# Minibinder replacements against a gelsolin-like domain-containing protein

The target is a gelsolin-like domain-containing protein from Schistosoma curassoni.

Target sequence: MFHLSVEESGLQEEAWCSVLNTHCPRLFVWRVEKFKIRPVNENDYGHFFNGDSYIVLNIYSKGRGLGYDVHSWVGSKSTPEEYTTAVYKTVELDAVLDNQAVQHREVEQYESCLFKSYFSCFR

Starting binder: SDEPEKKMFELIEYFIKSYKTFSPETKEKLLDRFEPIIPEIENPEMKEILSALIELLESFSRRNR

This is the structural model for those sequences.
């Protein structure tokens, strides 16, 4: 599937269908697993393992529409493959969102206040 | 040493900061920096990642119009 354009690849990603069907504020968290992403259980939100990379999408109200903050989070022991996959998937997601997302890079131990604000119990 | 992987991370960092505002000149500079790295990578999964990033760079030229 790596021969597909970003646009074609995004149309085939099931995770992005859930995003496009969301019409209200919502928080999504995915963990990178090899060259794929998997949803994180809501019970585990705020718990980021140092060996992994994650993608977080916050959908918020912006005027009469929606705004999108996309964060790639990199753990201190995350592999190059995982981080690169996270970056690729965040660009793919932005393309699906018609380039409306604001991209944020989050590094373990140096997360932004905005990122931390999404989670009631951040680890 | 892990010089090619270091170059890859540096390029990815620059890419994510800039990709929405790429000039044709910036895009060409990034391609020039990526292309020599691929033959030096032994890990085939990493080669796939770099190839995908090159295709992303090329696809953004079609979108920045």
């Amino acid at each position: 599937m790596f021969h597909l354009s970003v646009e074609e690849s995004g149309l085939q990603e099931e995770a992005w269908c859930s995003v496009l069907n969301t019409h209200c504020p919502r928080l999504f968290v995915w963990r990178v697993e090899k060259f794929k992403i998997r949803p994180v259980n809501e019970n585990d939100y705020g718990h980021f393992f140092n060996g992994d990379s994650y993608i977080v999408l916050n959908i918020y109200s912006k005027g009469r529409g929606l705004g999108y903050d996309v964060h790639s989070w990199v753990g201190s022991k995350s592999t190059p493959e995982e981080y690169t996959t996270a970056v690729y998937k965040t660009v793919e997601l932005d393309a699906v969102l018609d380039n409306q997302a604001v991209q944020h890079r989050e590094v373990e131990q140096y997360e932004s206040c905005l990122f931390k604000s999404y989670f009631s119990c951040f680890r | 040493s892990d010089e090619p992987e270091k170059k890859m991370f540096e390029l990815i960092e620059y890419f994510i900061k800039s990709y929405k505002t790429f000039s044709p000149e910036t895009k060409e500079k990034l391609l020039d920096r990526f292309e020599p790295i691929i033959p030096e990578i032994e890990n085939p999964e990493m080669k796939e990642i770099l190839s995908a990033l090159i295709e992303l760079l090329e696809s953004f030229s079609r979108r920045n119009r």

All structures and outcomes here are computed predictions, untested by experiment.

## Candidate 1: E45W

Problem: Binder Glu45 lies in helix 3 and has no assignable contacts, since the starting design has no reliable pose. Briefly, what does E45W do to predicted binding?

Solution: It impairs it. The pose stays uncertain with tryptophan, so contacts cannot explain the loss. The starting design remains the parent sequence.

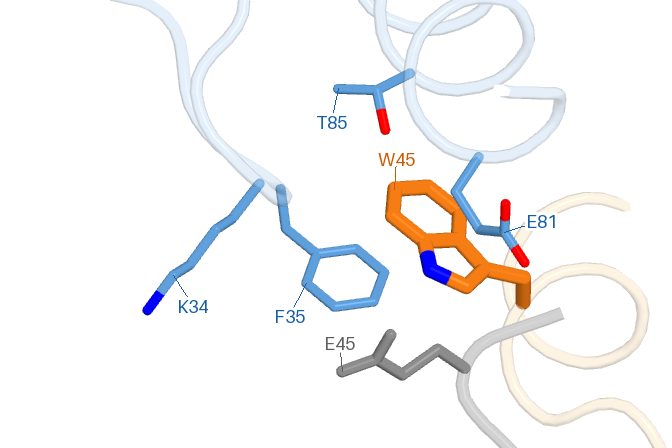
E45W near target Phe35 and Glu81, with the old side chain gray, the new one orange and target residues blue. The close-ups each come from a single predicted structure, whose polar contacts are dashed; some don't hold up in repeat predictions, and the text doesn't count them.

## Candidate 2: A52K

Problem: Binder Ala52, also in helix 3, likewise has no known partner. Is any binding penalty predicted from A52K?

Solution: None; it's a bonus. A credible pose appears, with Lys52 against target Tyr88, perhaps because lysine's long carbon chain can lie along the ring. A52K enters the parent sequence.

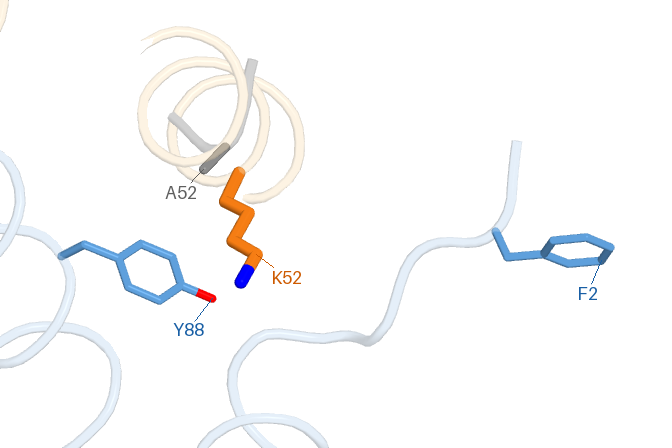
A52K near target Phe2 and Tyr88.

## Candidate 3: I49E

Problem: Binder Ile49, in helix 3, rests on target Phe35, Thr84 and Tyr88. Is I49E predicted to improve on the parent sequence?

Solution: No, it is a step backward. The pose becomes unreliable, probably because burying a carboxylate in this largely nonpolar patch is costly. Ile49 stays.

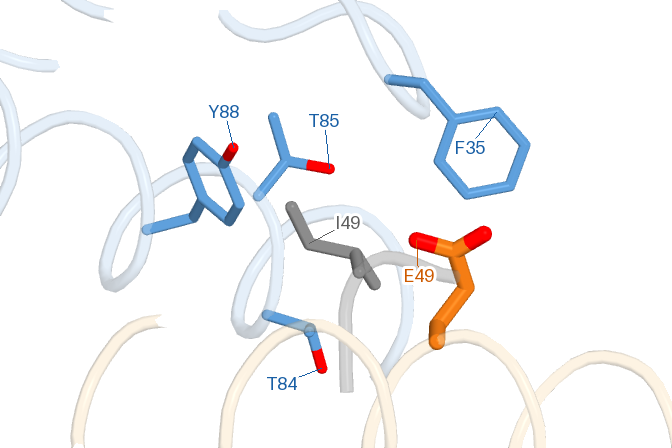
I49E near target Phe35, Thr84 and Tyr88.

## Candidate 4: E13Y/E45K/M46R

Problem: Binder Glu13, in helix 1, forms a salt bridge with target Arg105. In helix 3, Glu45 touches target Phe35, and Met46 touches target Pro80, Glu81 and Thr84. Is E13Y/E45K/M46R harmful or helpful?

Solution: Very harmful, the prediction suggests, and it is discarded. No dependable pose remains. Tyrosine cannot keep the salt bridge, and arginine may fit methionine's site poorly, but no replacement can be blamed alone.

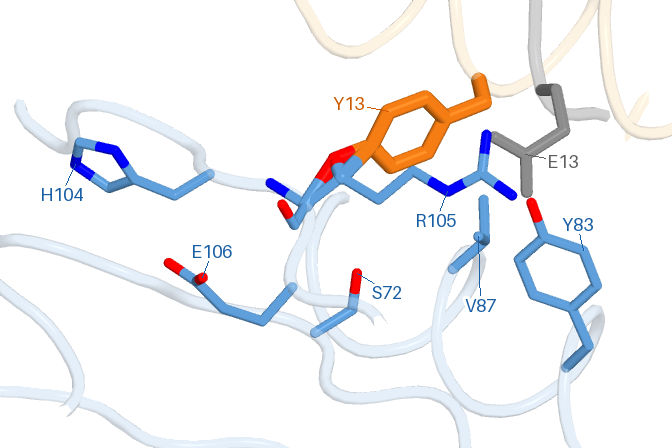
E13Y near target Tyr83, Val87 and Arg105.

## Candidate 5: K52Y

Problem: Binder Lys52 lies against target Tyr88. In short, how does K52Y affect predicted binding?

Solution: It weakens it, and the model no longer settles on a pose. A rigid ring may be unable to follow the surface as flexible lysine does. Lys52 stays.

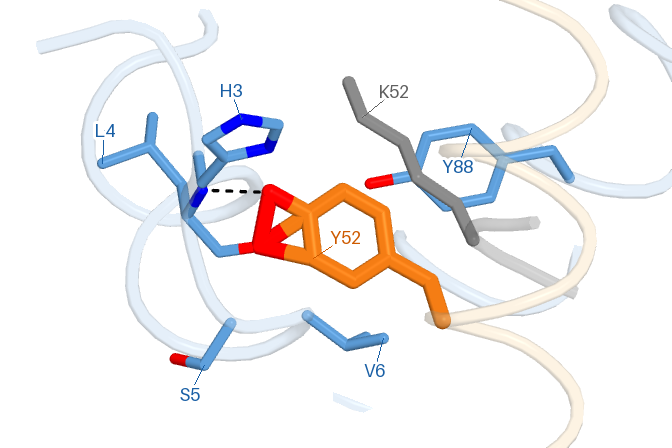
K52Y near target His3, Val6 and Tyr88.

## Candidate 6: K52V

Problem: Binder Lys52 again starts against target Tyr88. Does K52V carry a predicted binding penalty?

Solution: Yes, and the pose is again uncertain. Valine is short and a poor helix former. With alanine and tyrosine also trailing lysine, this position seems to favor reach, flexibility or positive charge. The parent sequence is unchanged.

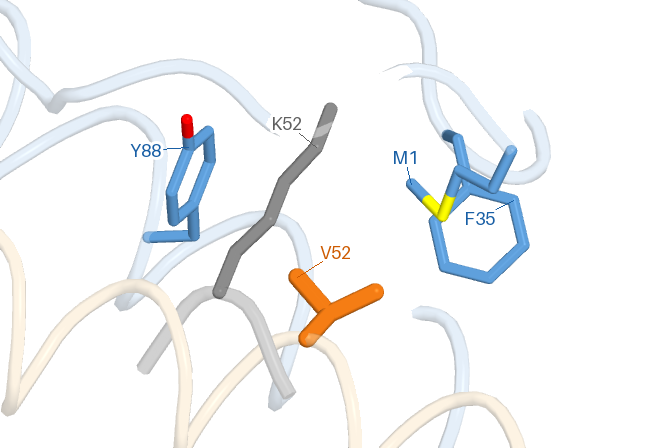
K52V near target Phe35 and Tyr88.

## Candidate 7: K17F/Y19R

Problem: In helix 1, binder Lys17 has no lasting target contact. Binder Tyr19 touches target Val91 and Gln103 and hydrogen-bonds to Asp94 and Gln103. Is K17F/Y19R expected to outperform the parent sequence?

Solution: Yes, it is an improvement, and both replacements are kept. Phe17 lies across target Gln103, His104 and Arg105, while Arg19 forms a salt bridge with Asp94 and retains the Gln103 hydrogen bond. The binder repositions: its Phe9 gains target Thr84 and Val87, its Ile16 gains Val91, and its Ile12 leaves Val87. Covering the strand and pairing charges could both help; their shares are unknown.

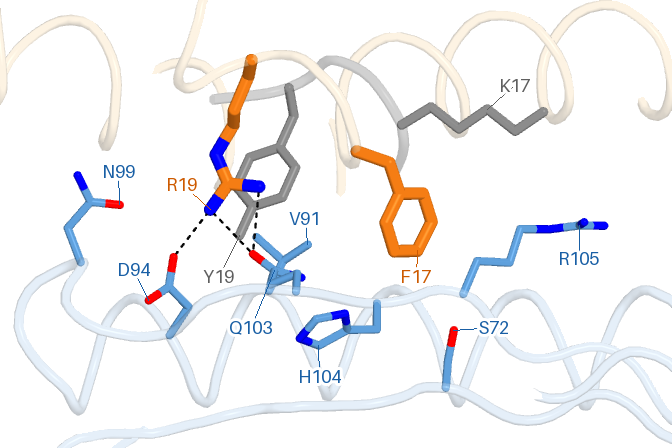
K17F/Y19R near target Asp94, Gln103, His104 and Arg105.

## Candidate 8: I16A

Problem: Binder Ile16, in helix 1, sits on target Val87 and Val91. Does I16A hurt or help?

Solution: It is predicted to help, and is carried forward. Ala16 only grazes those valines and target Gln103, but binder Glu13 and Phe17 now reach Val87, and binder Ile49 regains Tyr88. Binder Phe9 loses Val87, and binder Lys20 loses a hydrogen bond to Asn99. The smaller side chain probably lets its neighbors settle closer.

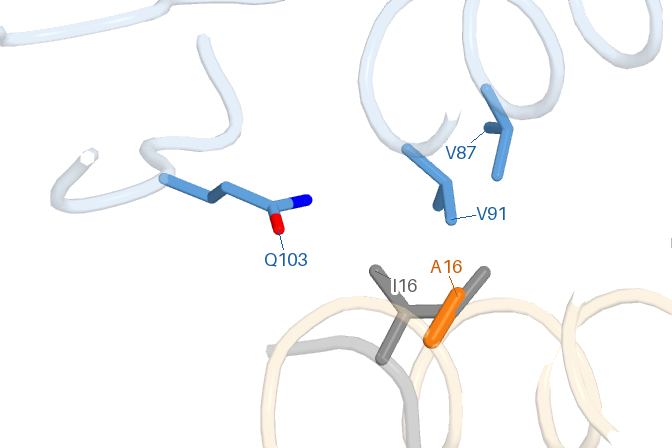
I16A near target Val87, Val91 and Gln103.

## Candidate 9: F9N/K52H/L57F

Problem: Binder Phe9, in helix 1, contacts target Tyr83 and Thr84. In helix 3, Lys52 contacts target Tyr88, and Leu57 contacts target Val91. Briefly, what does F9N/K52H/L57F do to predicted binding?

Solution: It impairs it severely, and is dropped. Asn9 hydrogen-bonds to target Thr84 and His52 stays on Tyr88, but Phe57 makes no consistent contact. Binder Glu13 and Phe17 leave Val87, and binder Met46 leaves Pro80. Lost packing may outweigh the new contacts, which include binder Ile12 on Val87 and Arg19 on Val91, though individual effects are unresolved.

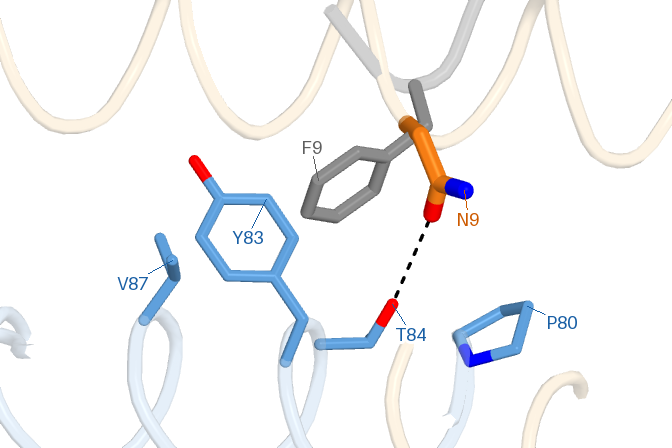
F9N near target Pro80, Tyr83, Thr84 and Val87.

## Candidate 10: K20E

Problem: Binder Lys20, in helix 1, forms a salt bridge with target Asp94 and hydrogen-bonds to the backbone of Asn99 and Ala101. Is any binding penalty predicted from K20E?

Solution: Yes, a penalty, so Lys20 stays. Glu20 merely brushes target Asn99. The pose moves, and despite gains elsewhere, hydrogen bonds from binder Arg19 to Gln103 and binder Asn43 to Glu81 break. Glutamate probably suits this site poorly because it repels Asp94 and cannot donate hydrogen bonds to backbone carbonyls.

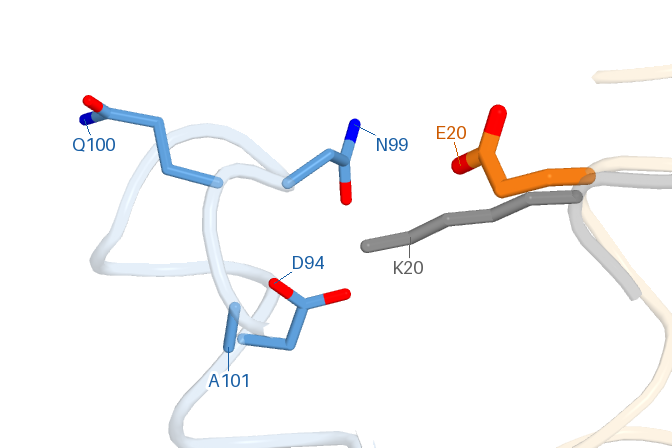
K20E near target Asp94, Asn99 and Ala101.

## Candidate 11: E5R

Problem: Binder Glu5, early in helix 1, has no persistent target partner. Is E5R predicted to improve on the parent sequence?

Solution: Yes, and it is retained. Arg5 forms a salt bridge with target Glu81. As the pose adjusts, binder Phe9 trades Tyr83 for Pro80 and Glu81, and binder Ile12 reaches Thr84, while binder Glu13 loses Val87 and binder Asn43 loses Glu81. The new charge pair plausibly anchors this end of the helix.

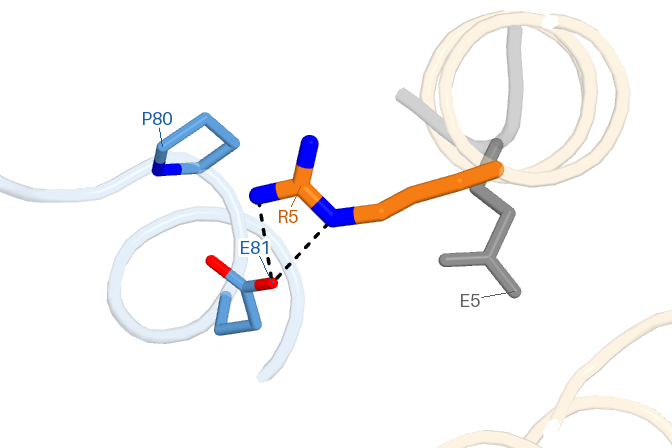
E5R near target Pro80 and Glu81, with the old binder laid onto the new pose.

## Candidate 12: A16Y

Problem: Binder Ala16 lightly touches target Val87, Val91 and Gln103. Is A16Y harmful or helpful?

Solution: Very harmful, by prediction, leaving no trustworthy pose. Since alanine also beats isoleucine, the likely reason is too little room for a large side chain. Ala16 stays.

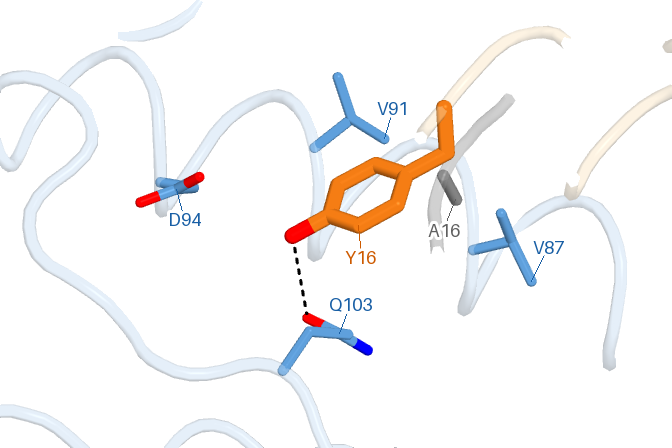
A16Y near target Val87, Val91 and Gln103.

## Candidate 13: R5Q

Problem: Binder Arg5 pairs with target Glu81. In short, how does R5Q affect predicted binding?

Solution: It weakens it, so Arg5 stays. Gln5 finds no regular partner and the binder moves. Its Phe9 leaves target Pro80 and Glu81, and its Ile12 leaves Thr84, although older contacts with Val87, Pro80 and Phe35 return through other residues. Both glutamate and neutral glutamine trail arginine, suggesting that the salt bridge matters beyond simply removing repulsion.

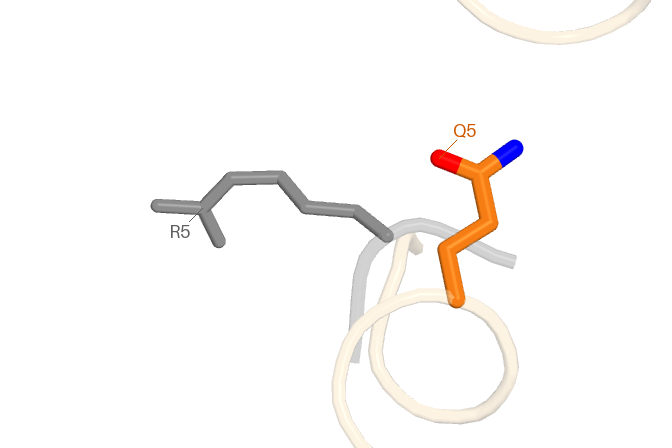
R5Q, with the old binder laid onto the new pose and no target residue close enough to draw.

## Candidate 14: K6E/E35R/L56M

Problem: Binder Lys6, in helix 1, and Glu35, in helix 2, make no sustained target contact. Binder Leu56, in helix 3, touches target Val6. Does K6E/E35R/L56M carry a predicted binding penalty?

Solution: No, it brings a gain, and all three replacements join the parent sequence. Flexible Met56 spans target Val6 and Val91, while Glu6 and Arg35 remain without partners. The extra nonpolar contact is a plausible cause, but the charge changes could contribute indirectly.

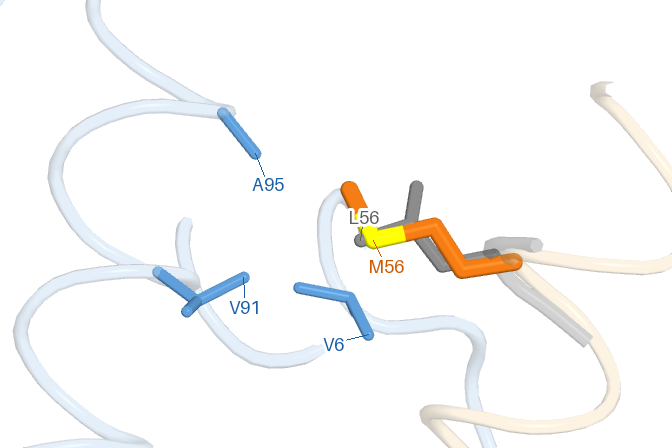
L56M near target Val6, Val91 and Ala95.

## Candidate 15: K20T/E45I/K52V

Problem: Binder Lys20 engages target Asp94, Asn99 and Ala101, and binder Glu45 touches Phe35. Binder Lys52 rests on target Tyr88 and by now also hydrogen-bonds to Ser9. Is K20T/E45I/K52V expected to outperform the parent sequence?

Solution: No, it is a long step backward and is set aside. The pose becomes unreliable. Losing both lysines' interactions is a likely cause, consistent with K20E and K52V alone, but the cost cannot be divided among the replacements.

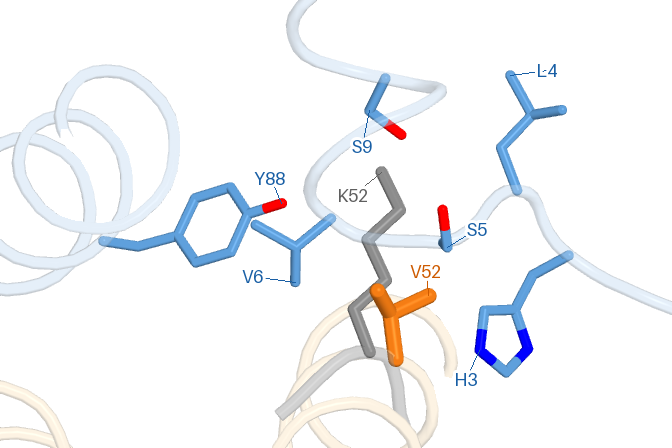
K52V near target Val6, Ser9 and Tyr88, with the candidate laid onto the earlier design's pose.

## Candidate 16: F17I/E45R/K52R

Problem: Binder Phe17 covers target Val87, Gln103, His104 and Arg105. Binder Glu45 touches Phe35, and binder Lys52 engages Ser9 and Tyr88. Does F17I/E45R/K52R hurt or help?

Solution: It is predicted to hurt greatly, and is not kept. Arg45 and Arg52 preserve their predecessors' contacts, but Ile17 reaches only target Gln103 and Arg105. Binder Phe9 leaves Glu81, Glu13 swaps a hydrogen bond to target Tyr83 for packing, and the Ala16 backbone loses its bond to target Gln103. Removing the broad ring may loosen helix 1, though the arginines could share responsibility.

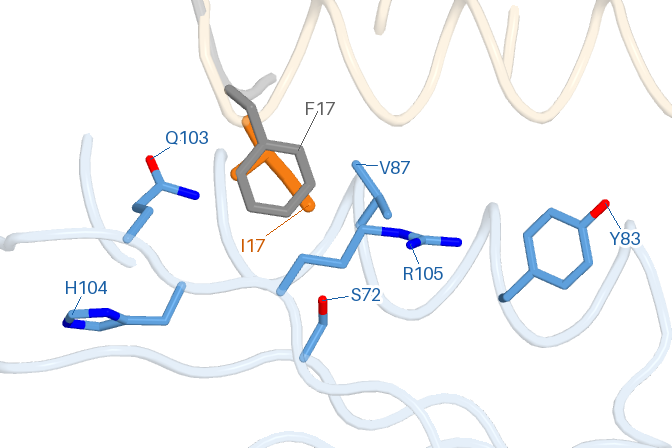
F17I near target Val87, Gln103, His104 and Arg105.

## The resulting design

Candidate 14 is the overall best. It carries E5R/K6E/I16A/K17F/Y19R/E35R/A52K/L56M, has a confidently modelled interface and is predicted to bind far better than the start.

Final binder: SDEPREKMFELIEYFAFSRKTFSPETKEKLLDRFRPIIPEIENPEMKEILSKLIEMLESFSRRNR

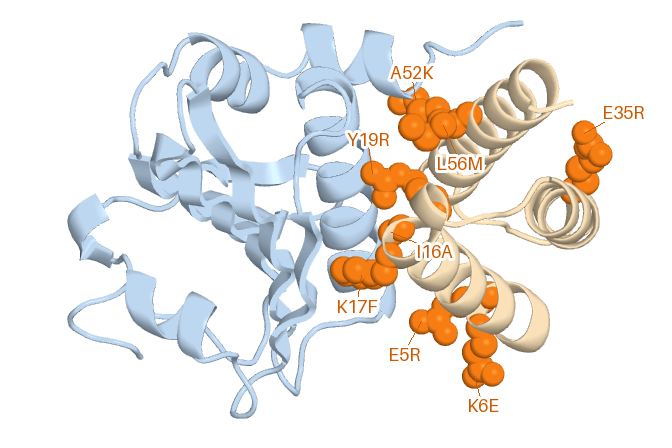
The whole final complex, with the target pale blue, the binder pale orange and side chains that differ from the start as orange spheres.

## What the target wants

Along binder helix 1, the predictions favor charges that complement the target: Arg5 for Glu81, Glu13 for Arg105, and Arg19 and Lys20 for Asp94, with Lys20 also bonding to the loop backbone. Between them, they favor nonpolar packing, with Phe9 and Ile12 on target Thr84, Phe17 across Val87 and the Gln103 to Arg105 strand, and a small residue at binder position 16.

Along helix 3, they favor nonpolar Met46 by target Phe35, Ile49 and Leu53 on Tyr88, and Met56 across Val6 and Val91. Binder position 52 does best with long, flexible lysine, reaching target Tyr88 and Ser9. The preferences at binder positions 5, 16, 20, 49 and 52 rest on single replacements; the others rest on grouped replacements or modelled contacts.

The predictions disfavor bulk at binder position 16, glutamate at 5, 20 or 49, glutamine at 5, and alanine, valine or tyrosine at 52.